Single swaps in a minibinder against SecB

The starting design is a 76-residue minibinder that lays one strand alongside the N-terminal strand of its target, preprotein translocase subunit SecB from Vagococcus lutrae, and rests a helix on the helical surface next to it. All structures and binding effects described here come from computation, not from measurement.

Target sequence: MANINFKNYFFDELTYKFNINFNSENSKELDVSHSFASTVEIFEKEAFVRLIVELGDVENVNCPFSAKVSLVGLFEYTHDSSETKDKLLVKELLSNNSIAILYPYIRNIVSDLTLQANQFPAYILPVINVVQMMKDQNSIEVIDHTN

Starting binder sequence: SRLHEMFDEVEFDVEEDENGNLTYLLYVRFPNPDDPSEDVEADFSIDADGDISLELNAFVPPDKVMAALEFLRAAQ

Here is the predicted structure of the unmutated complex.
Amino acid sequence: MANINFKNYFFDELTYKFNINFNSENSKELDVSHSFASTVEIFEKEAFVRLIVELGDVENVNCPFSAKVSLVGLFEYTHDSSETKDKLLVKELLSNNSIAILYPYIRNIVSDLTLQANQFPAYILPVINVVQMMKDQNSIEVIDHTN
Amino acid sequence: SRLHEMFDEVEFDVEEDENGNLTYLLYVRFPNPDDPSEDVEADFSIDADGDISLELNAFVPPDKVMAALEFLRAAQ
């Protein structure tokens, strides 16, 4: 048996920049790309999971803004034994399911951040399997400080 | 999402401590994708402080984790 416990979070970067190259006459065709990356730092009994989203491209005239959000989740973890299976399971939880736990928080802050600019309707990140997408793109880095 | 389409067994419960603090619990069970002769069992909880716990015997696919937590958050 393995356990992870999400205790707290904080944002260490919240940035929004209006795209001066945006062509407001074509606002019906908004094009805001998104990309995700994660860094997982594992310590004794605890871990920090960072989830970063980057939005938009200021060189794109159909993109109204660019933004970056960095979310850090604080996790505690346990396993029943020193068995290699349970230790590997914890590491997989902290590099996979932890991101699934954090994703709703980053969706919320992206909505709030873009809404505060008061230029366009809030940008809503899609409901997607972001973890599988990030694994396929190798955008999850794990740093294990216990070895 | 509809949990019964994702899991073979789903059990929801709410526990109250001596001070009236509520913990929302969800147990799920489904066949292990990596070994179909074995079941994955997972317990999800959200306590009164907002702490989220996931306890399991094998890996749970991320889409199932997201669906389980969406259910628990909505039940609060």

In the binder's fourth strand, Ile52, Leu54 and Leu56 form backbone hydrogen bonds with target Phe6, Ile4 and Ala2, respectively. A loop bearing Phe59 and Val60 leads into the binder's helix, where Pro62, Val65, Met66, Leu69 and Arg73 meet target residues from Asn96 to Pro104, along with Val131. Each mutant is made from the parent, meaning the best design so far, and is compared with it.

1. V60Q changes a binder loop residue whose backbone hydrogen-bonds to target Asn97. The predicted verdict on this mutant is destabilizing for binding. Gln60 keeps the same bond, so the contacts do not explain the loss. The starting design remains the parent.

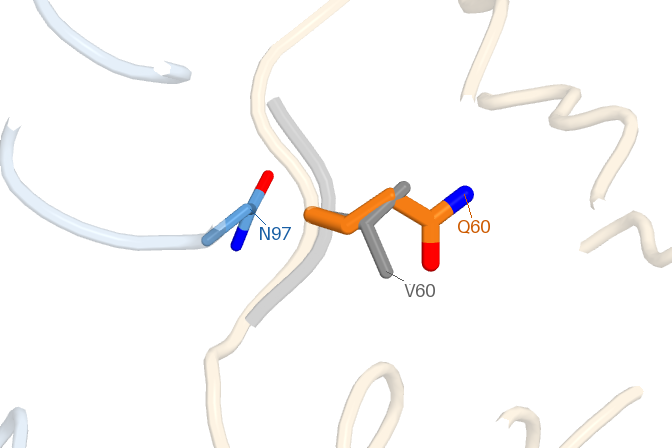
V60Q beside target Asn97, with the old side chain in gray, the new one in orange and the target in blue. Each close-up shows one of several predicted models, with close polar atoms joined by dashes; only those that persist from model to model count as bonds in the text.

2. L56R replaces a binder strand leucine that pairs with the backbone of target Ala2 and leans on target Leu89 and Leu93. With L56R, the modelled complex seems far more loosely bound. Arg56 keeps the pairing and the Leu93 contact, loses Leu89, and hydrogen-bonds to target Asn97. Placing a charge among leucines probably costs more than the new bond repays. Leu56 stays.

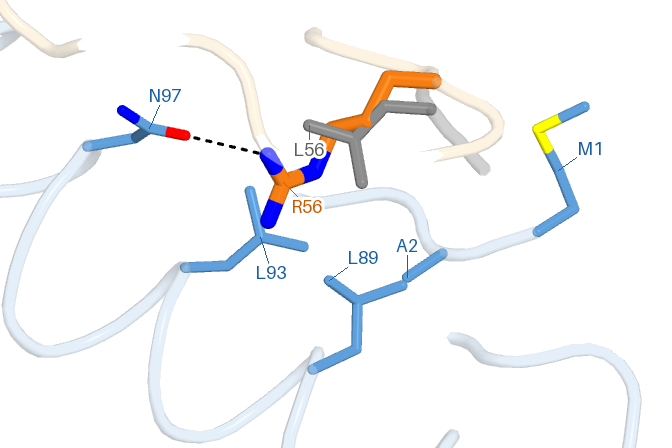
L56R with target Met1, Ala2, Leu89, Leu93 and Asn97.

3. E55Y alters the neighboring strand position, where the binder's glutamate lies against target Met1 and Asn3. The swap is a predicted gain for binding. Tyr55 keeps those contacts, adds target Ala2 and hydrogen-bonds to target Asp80. Nearby, binder Ser53 bonds to target Asn5, while binder Leu54 gains a backbone bond to target Asn3 and contact with Ile4. Binder Arg73 leaves target Pro104. An uncharged hydrogen-bond donor plausibly suits the surroundings of Asp80 better than another acid does. This mutant becomes the parent.

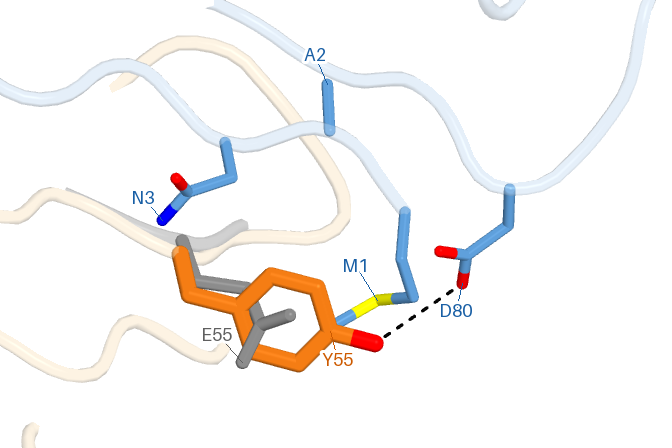
E55Y with target Met1, Ala2, Asn3 and Asp80.

4. M66F swaps a methionine of the binder's helix that touches target Ala100 and Tyr103. Following M66F, the binder is expected to hold the target less tightly. Phe66 meets target Pro104 instead, and the backbone bond from binder Leu54 to target Asn3 disappears. A rigid ring may fit this spot less easily than a flexible chain. Met66 stays.

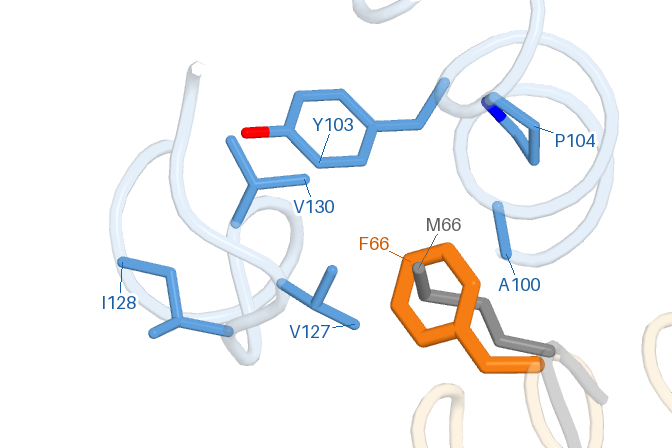
M66F with target residues including Ala100, Tyr103 and Pro104.

5. I52Y replaces a binder strand isoleucine that pairs with the backbone of target Phe6 and nestles against Phe6 and Ile101. Relative to the parent, I52Y is predicted to strongly disfavor complex formation. Tyr52 keeps its hold on Phe6 but loses Ile101. The likely trouble is a long ring with a polar tip in a site suited to a smaller hydrophobic group. The swap is dropped.

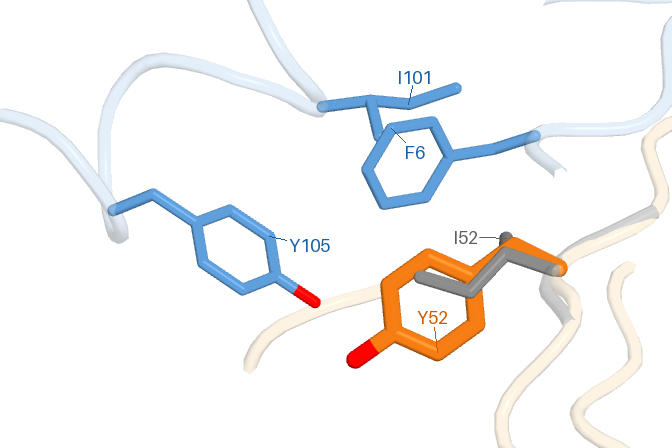
I52Y with target Phe6, Ile101 and Tyr105.

6. Y55I removes the binder tyrosine that covers target Met1, Ala2 and Asn3 and bonds to Asp80. The computed verdict is strongly destabilizing for binding. Ile55 touches only Asn3, and binder Leu54 loses its backbone bond to that residue. A branched side chain with no hydrogen-bonding group seems poorly matched to this partly polar patch. Tyr55 stays.

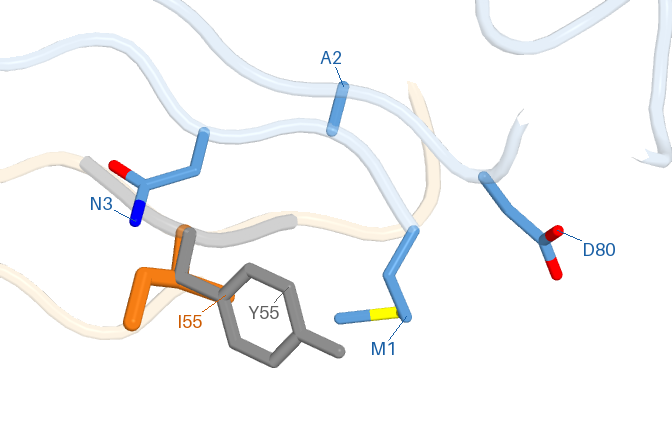
Y55I with target Met1, Ala2, Asn3 and Asp80.

7. P62F changes a proline early in the binder's helix, which in the parent touches target Val131. With P62F, the modelled complex seems more tightly bound. Phe62 spreads over target Ile99, Ala100, Asn129, Val130 and Val131. Binder Arg73 regains its bond to the backbone of target Ile101 and its contact with Pro104, although binder Leu54 loses its backbone bond to target Asn3. The ring probably fills a largely hydrophobic space that proline leaves open. The parent now carries E55Y+P62F.

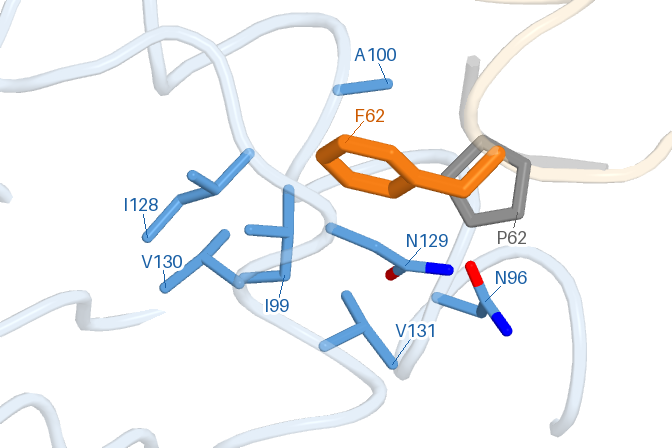
P62F with target residues including Ile99, Ala100, Asn129, Val130 and Val131.

8. E38D shortens a binder loop glutamate that only grazes target Lys85. The swap is computed to be binding-neutral. Asp38 has no lasting contact with the target, which suggests that the brush with Lys85 contributes little. The parent is unchanged.

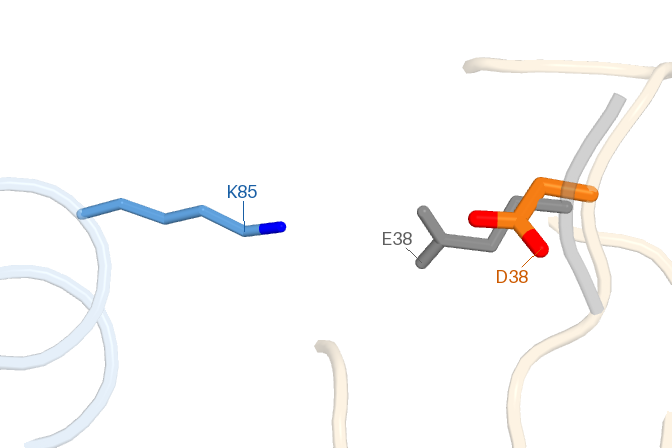
E38D with target Lys85.

9. Y55S puts a small side chain in place of the binder tyrosine that contacts target Met1, Ala2, Asn3 and Asp80. Following Y55S, the binder is expected to bind about as tightly as the parent. Ser55 hydrogen-bonds to target Asn3, and the backbone of binder Leu54 does so again. Binder Leu54 and Asn57 lose touch with target Ile4 and Met1, respectively. Given the glutamate and isoleucine results, an uncharged hydroxyl may matter more here than ring size, though those comparisons involve earlier parents. Tyr55 is retained.

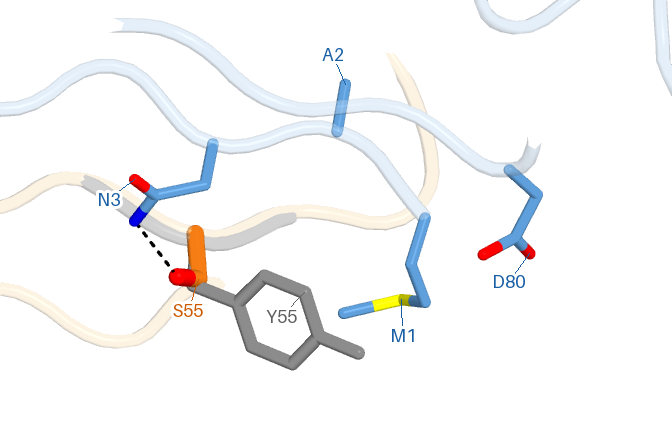
Y55S with target Met1, Ala2, Asn3 and Asp80.

10. L56R recurs, now in the E55Y+P62F parent, where binder Leu56 still pairs with target Ala2 and touches Leu89 and Leu93. Relative to this parent, the swap is predicted to strongly disfavor complex formation. Arg56 keeps all those contacts and bonds to target Asn97, which binder Phe59 no longer touches. Since Leu89 stays in contact this time, a bulky, charged group in a hydrophobic site is the likelier common cause. The swap is again dropped.

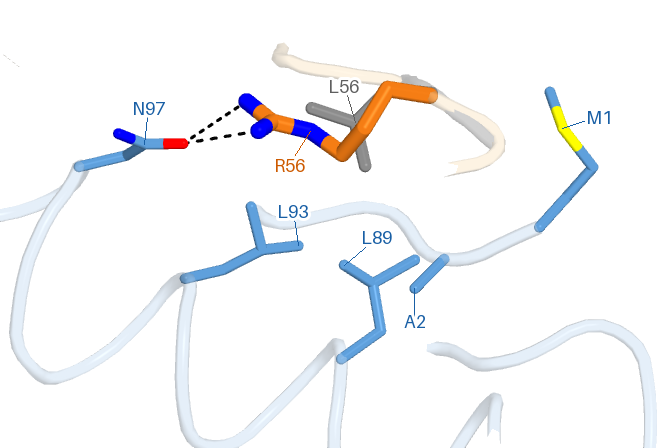
L56R in the E55Y+P62F parent, with target Met1, Ala2, Leu89, Leu93 and Asn97.

11. L56P replaces the same binder leucine, with its backbone bond to target Ala2 and its contacts with Leu89 and Leu93. The predicted verdict is neutral for binding. Pro56 keeps Leu93 and the Ala2 bond, presumably through its carbonyl, since proline has no amide hydrogen. It loses Leu89, and binder Arg73 leaves target Pro104. Proline often disrupts strands, but may be tolerated here because it is nonpolar and sits at the strand's end. Leu56 stays.

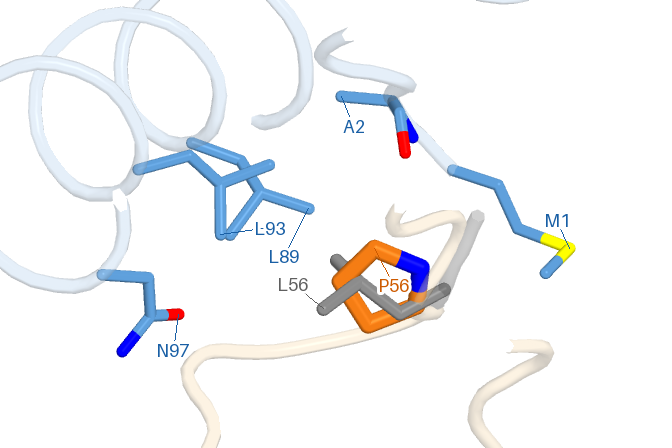
L56P with target Met1, Ala2, Leu89, Leu93 and Asn97.

12. M66E puts an acid in the binder's helix, where the parent's methionine rests on target Ala100 and Pro104. With M66E, the modelled complex seems about as tightly bound. Glu66 only skims target Ala100, Tyr103 and Ile128. Methionine's contacts thus appear dispensable, and the earlier phenylalanine penalty more likely reflects an awkward ring. The parent keeps Met66.

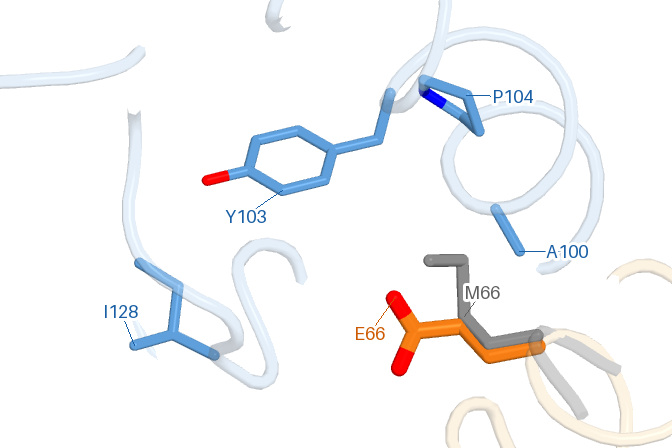
M66E with target Ala100, Tyr103, Pro104 and Ile128.

13. F59V trims a binder loop phenylalanine that lies across target Glu92, Asn96 and Asn97. The swap is a computed gain for binding. Val59 keeps Glu92 and Asn96. Binder Leu54 now reaches target Ile101, binder Phe62 trades target Ile99 for Tyr103, and binder Arg73 lets go of target Ile101 and Pro104. The smaller residue may let strand and helix settle more favorably, though the mixed changes leave the cause uncertain. F59V is carried forward.

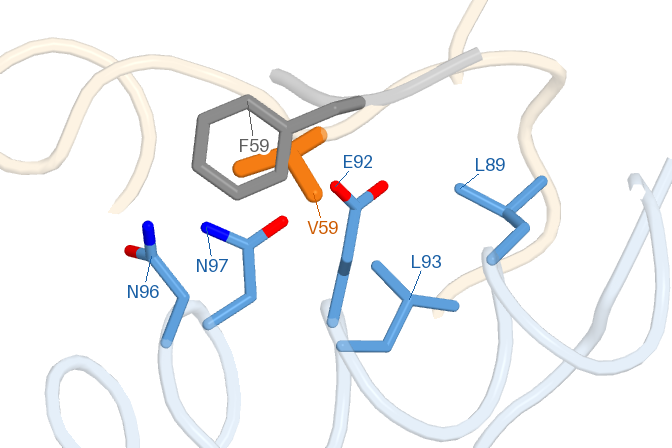
F59V with target Leu89, Glu92, Leu93, Asn96 and Asn97.

14. I52L moves the branch point of the binder side chain that sits against target Phe6 and Ile101. Following I52L, the binder is predicted to bind about as tightly as the parent. Leu52 keeps these contacts and the backbone pairing, although binder Ser53 loses its bond to target Asn3 and binder Leu54 parts from target Ile4 and Ile101. Unlike tyrosine, an aliphatic residue of the same size apparently fits. Ile52 stays.

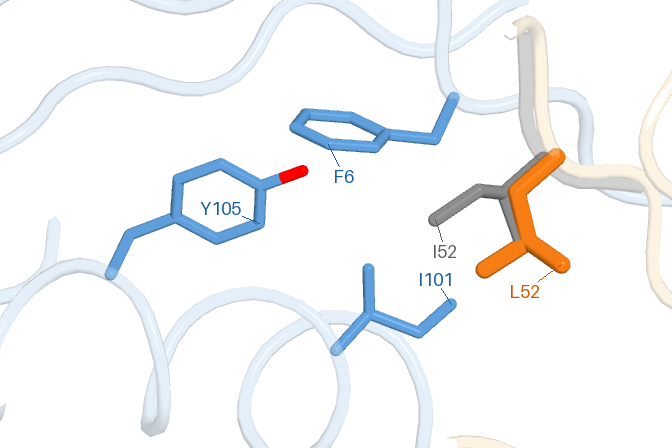
I52L with target Phe6, Ile101 and Tyr105.

15. D51N removes the charge from a binder strand aspartate that touches target Lys7 and forms a salt bridge with it. Relative to the parent, the swap is predicted to leave complex formation essentially unaffected. Asn51 still lies against Lys7 without the salt bridge, so that charge pair probably adds little. Asp51 stays.

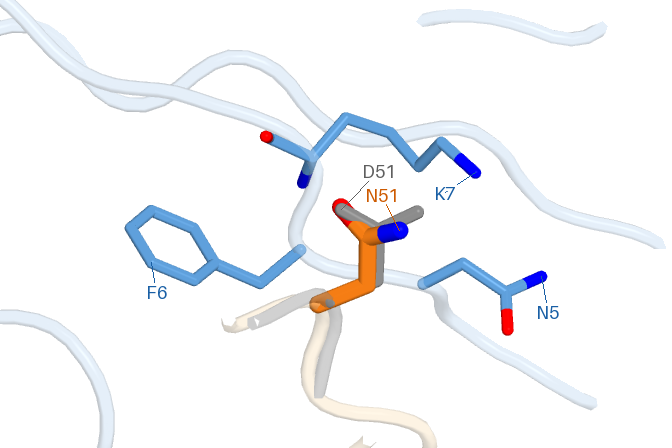
D51N with target Asn5, Phe6 and Lys7.

16. D51E lengthens the same binder aspartate, the salt-bridge partner of target Lys7. The computed verdict is neutral for binding. Glu51 keeps both the contact and the bridge, suggesting that the position tolerates extra length. The parent is unchanged.

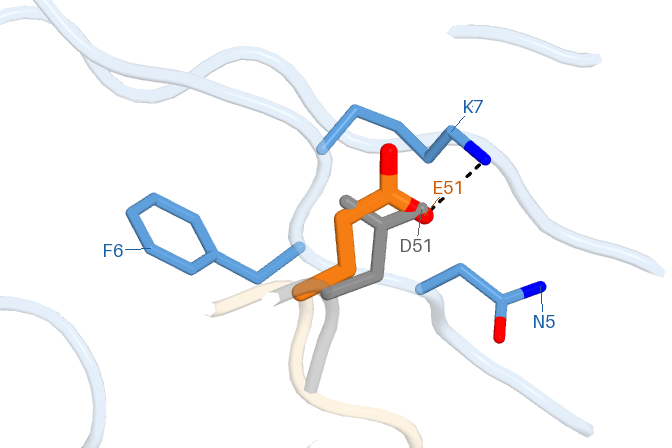
D51E with target Asn5, Phe6 and Lys7.

The best design overall is E55Y+F59V+P62F. It is predicted to bind far better than the starting design, and its interface is modelled with confidence.

Final binder sequence: SRLHEMFDEVEFDVEEDENGNLTYLLYVRFPNPDDPSEDVEADFSIDADGDISLYLNAVVPFDKVMAALEFLRAAQ

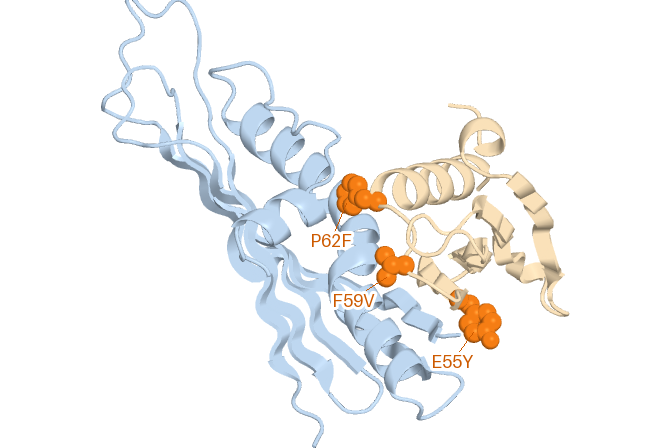
The whole final complex, with the target in pale blue, the binder in pale orange and the side chains of E55Y+F59V+P62F as orange spheres.

The predictions favor a binder that pairs its backbone with the target's N-terminal strand through positions 52, 54 and 56, and turns nonpolar side chains toward the adjacent helical surface. Binder position 52 takes isoleucine or leucine against target Phe6 and Ile101, and position 56 takes leucine or proline against target Leu93. Position 55 does best with a hydroxyl, either tyrosine reaching target Asp80 or serine bonding to target Asn3. Beyond the strand, the models prefer valine to phenylalanine at binder position 59, and a phenylalanine at 62 spanning target Ala100, Tyr103 and Ile128 through Val131. Neither the salt bridge at binder position 51 nor methionine at 66 appears essential.

The largest predicted penalties, and so the main things to avoid in the binder, are arginine at 56, tyrosine at 52 and isoleucine at 55. Phenylalanine at 66 and glutamine at 60 are also disfavored.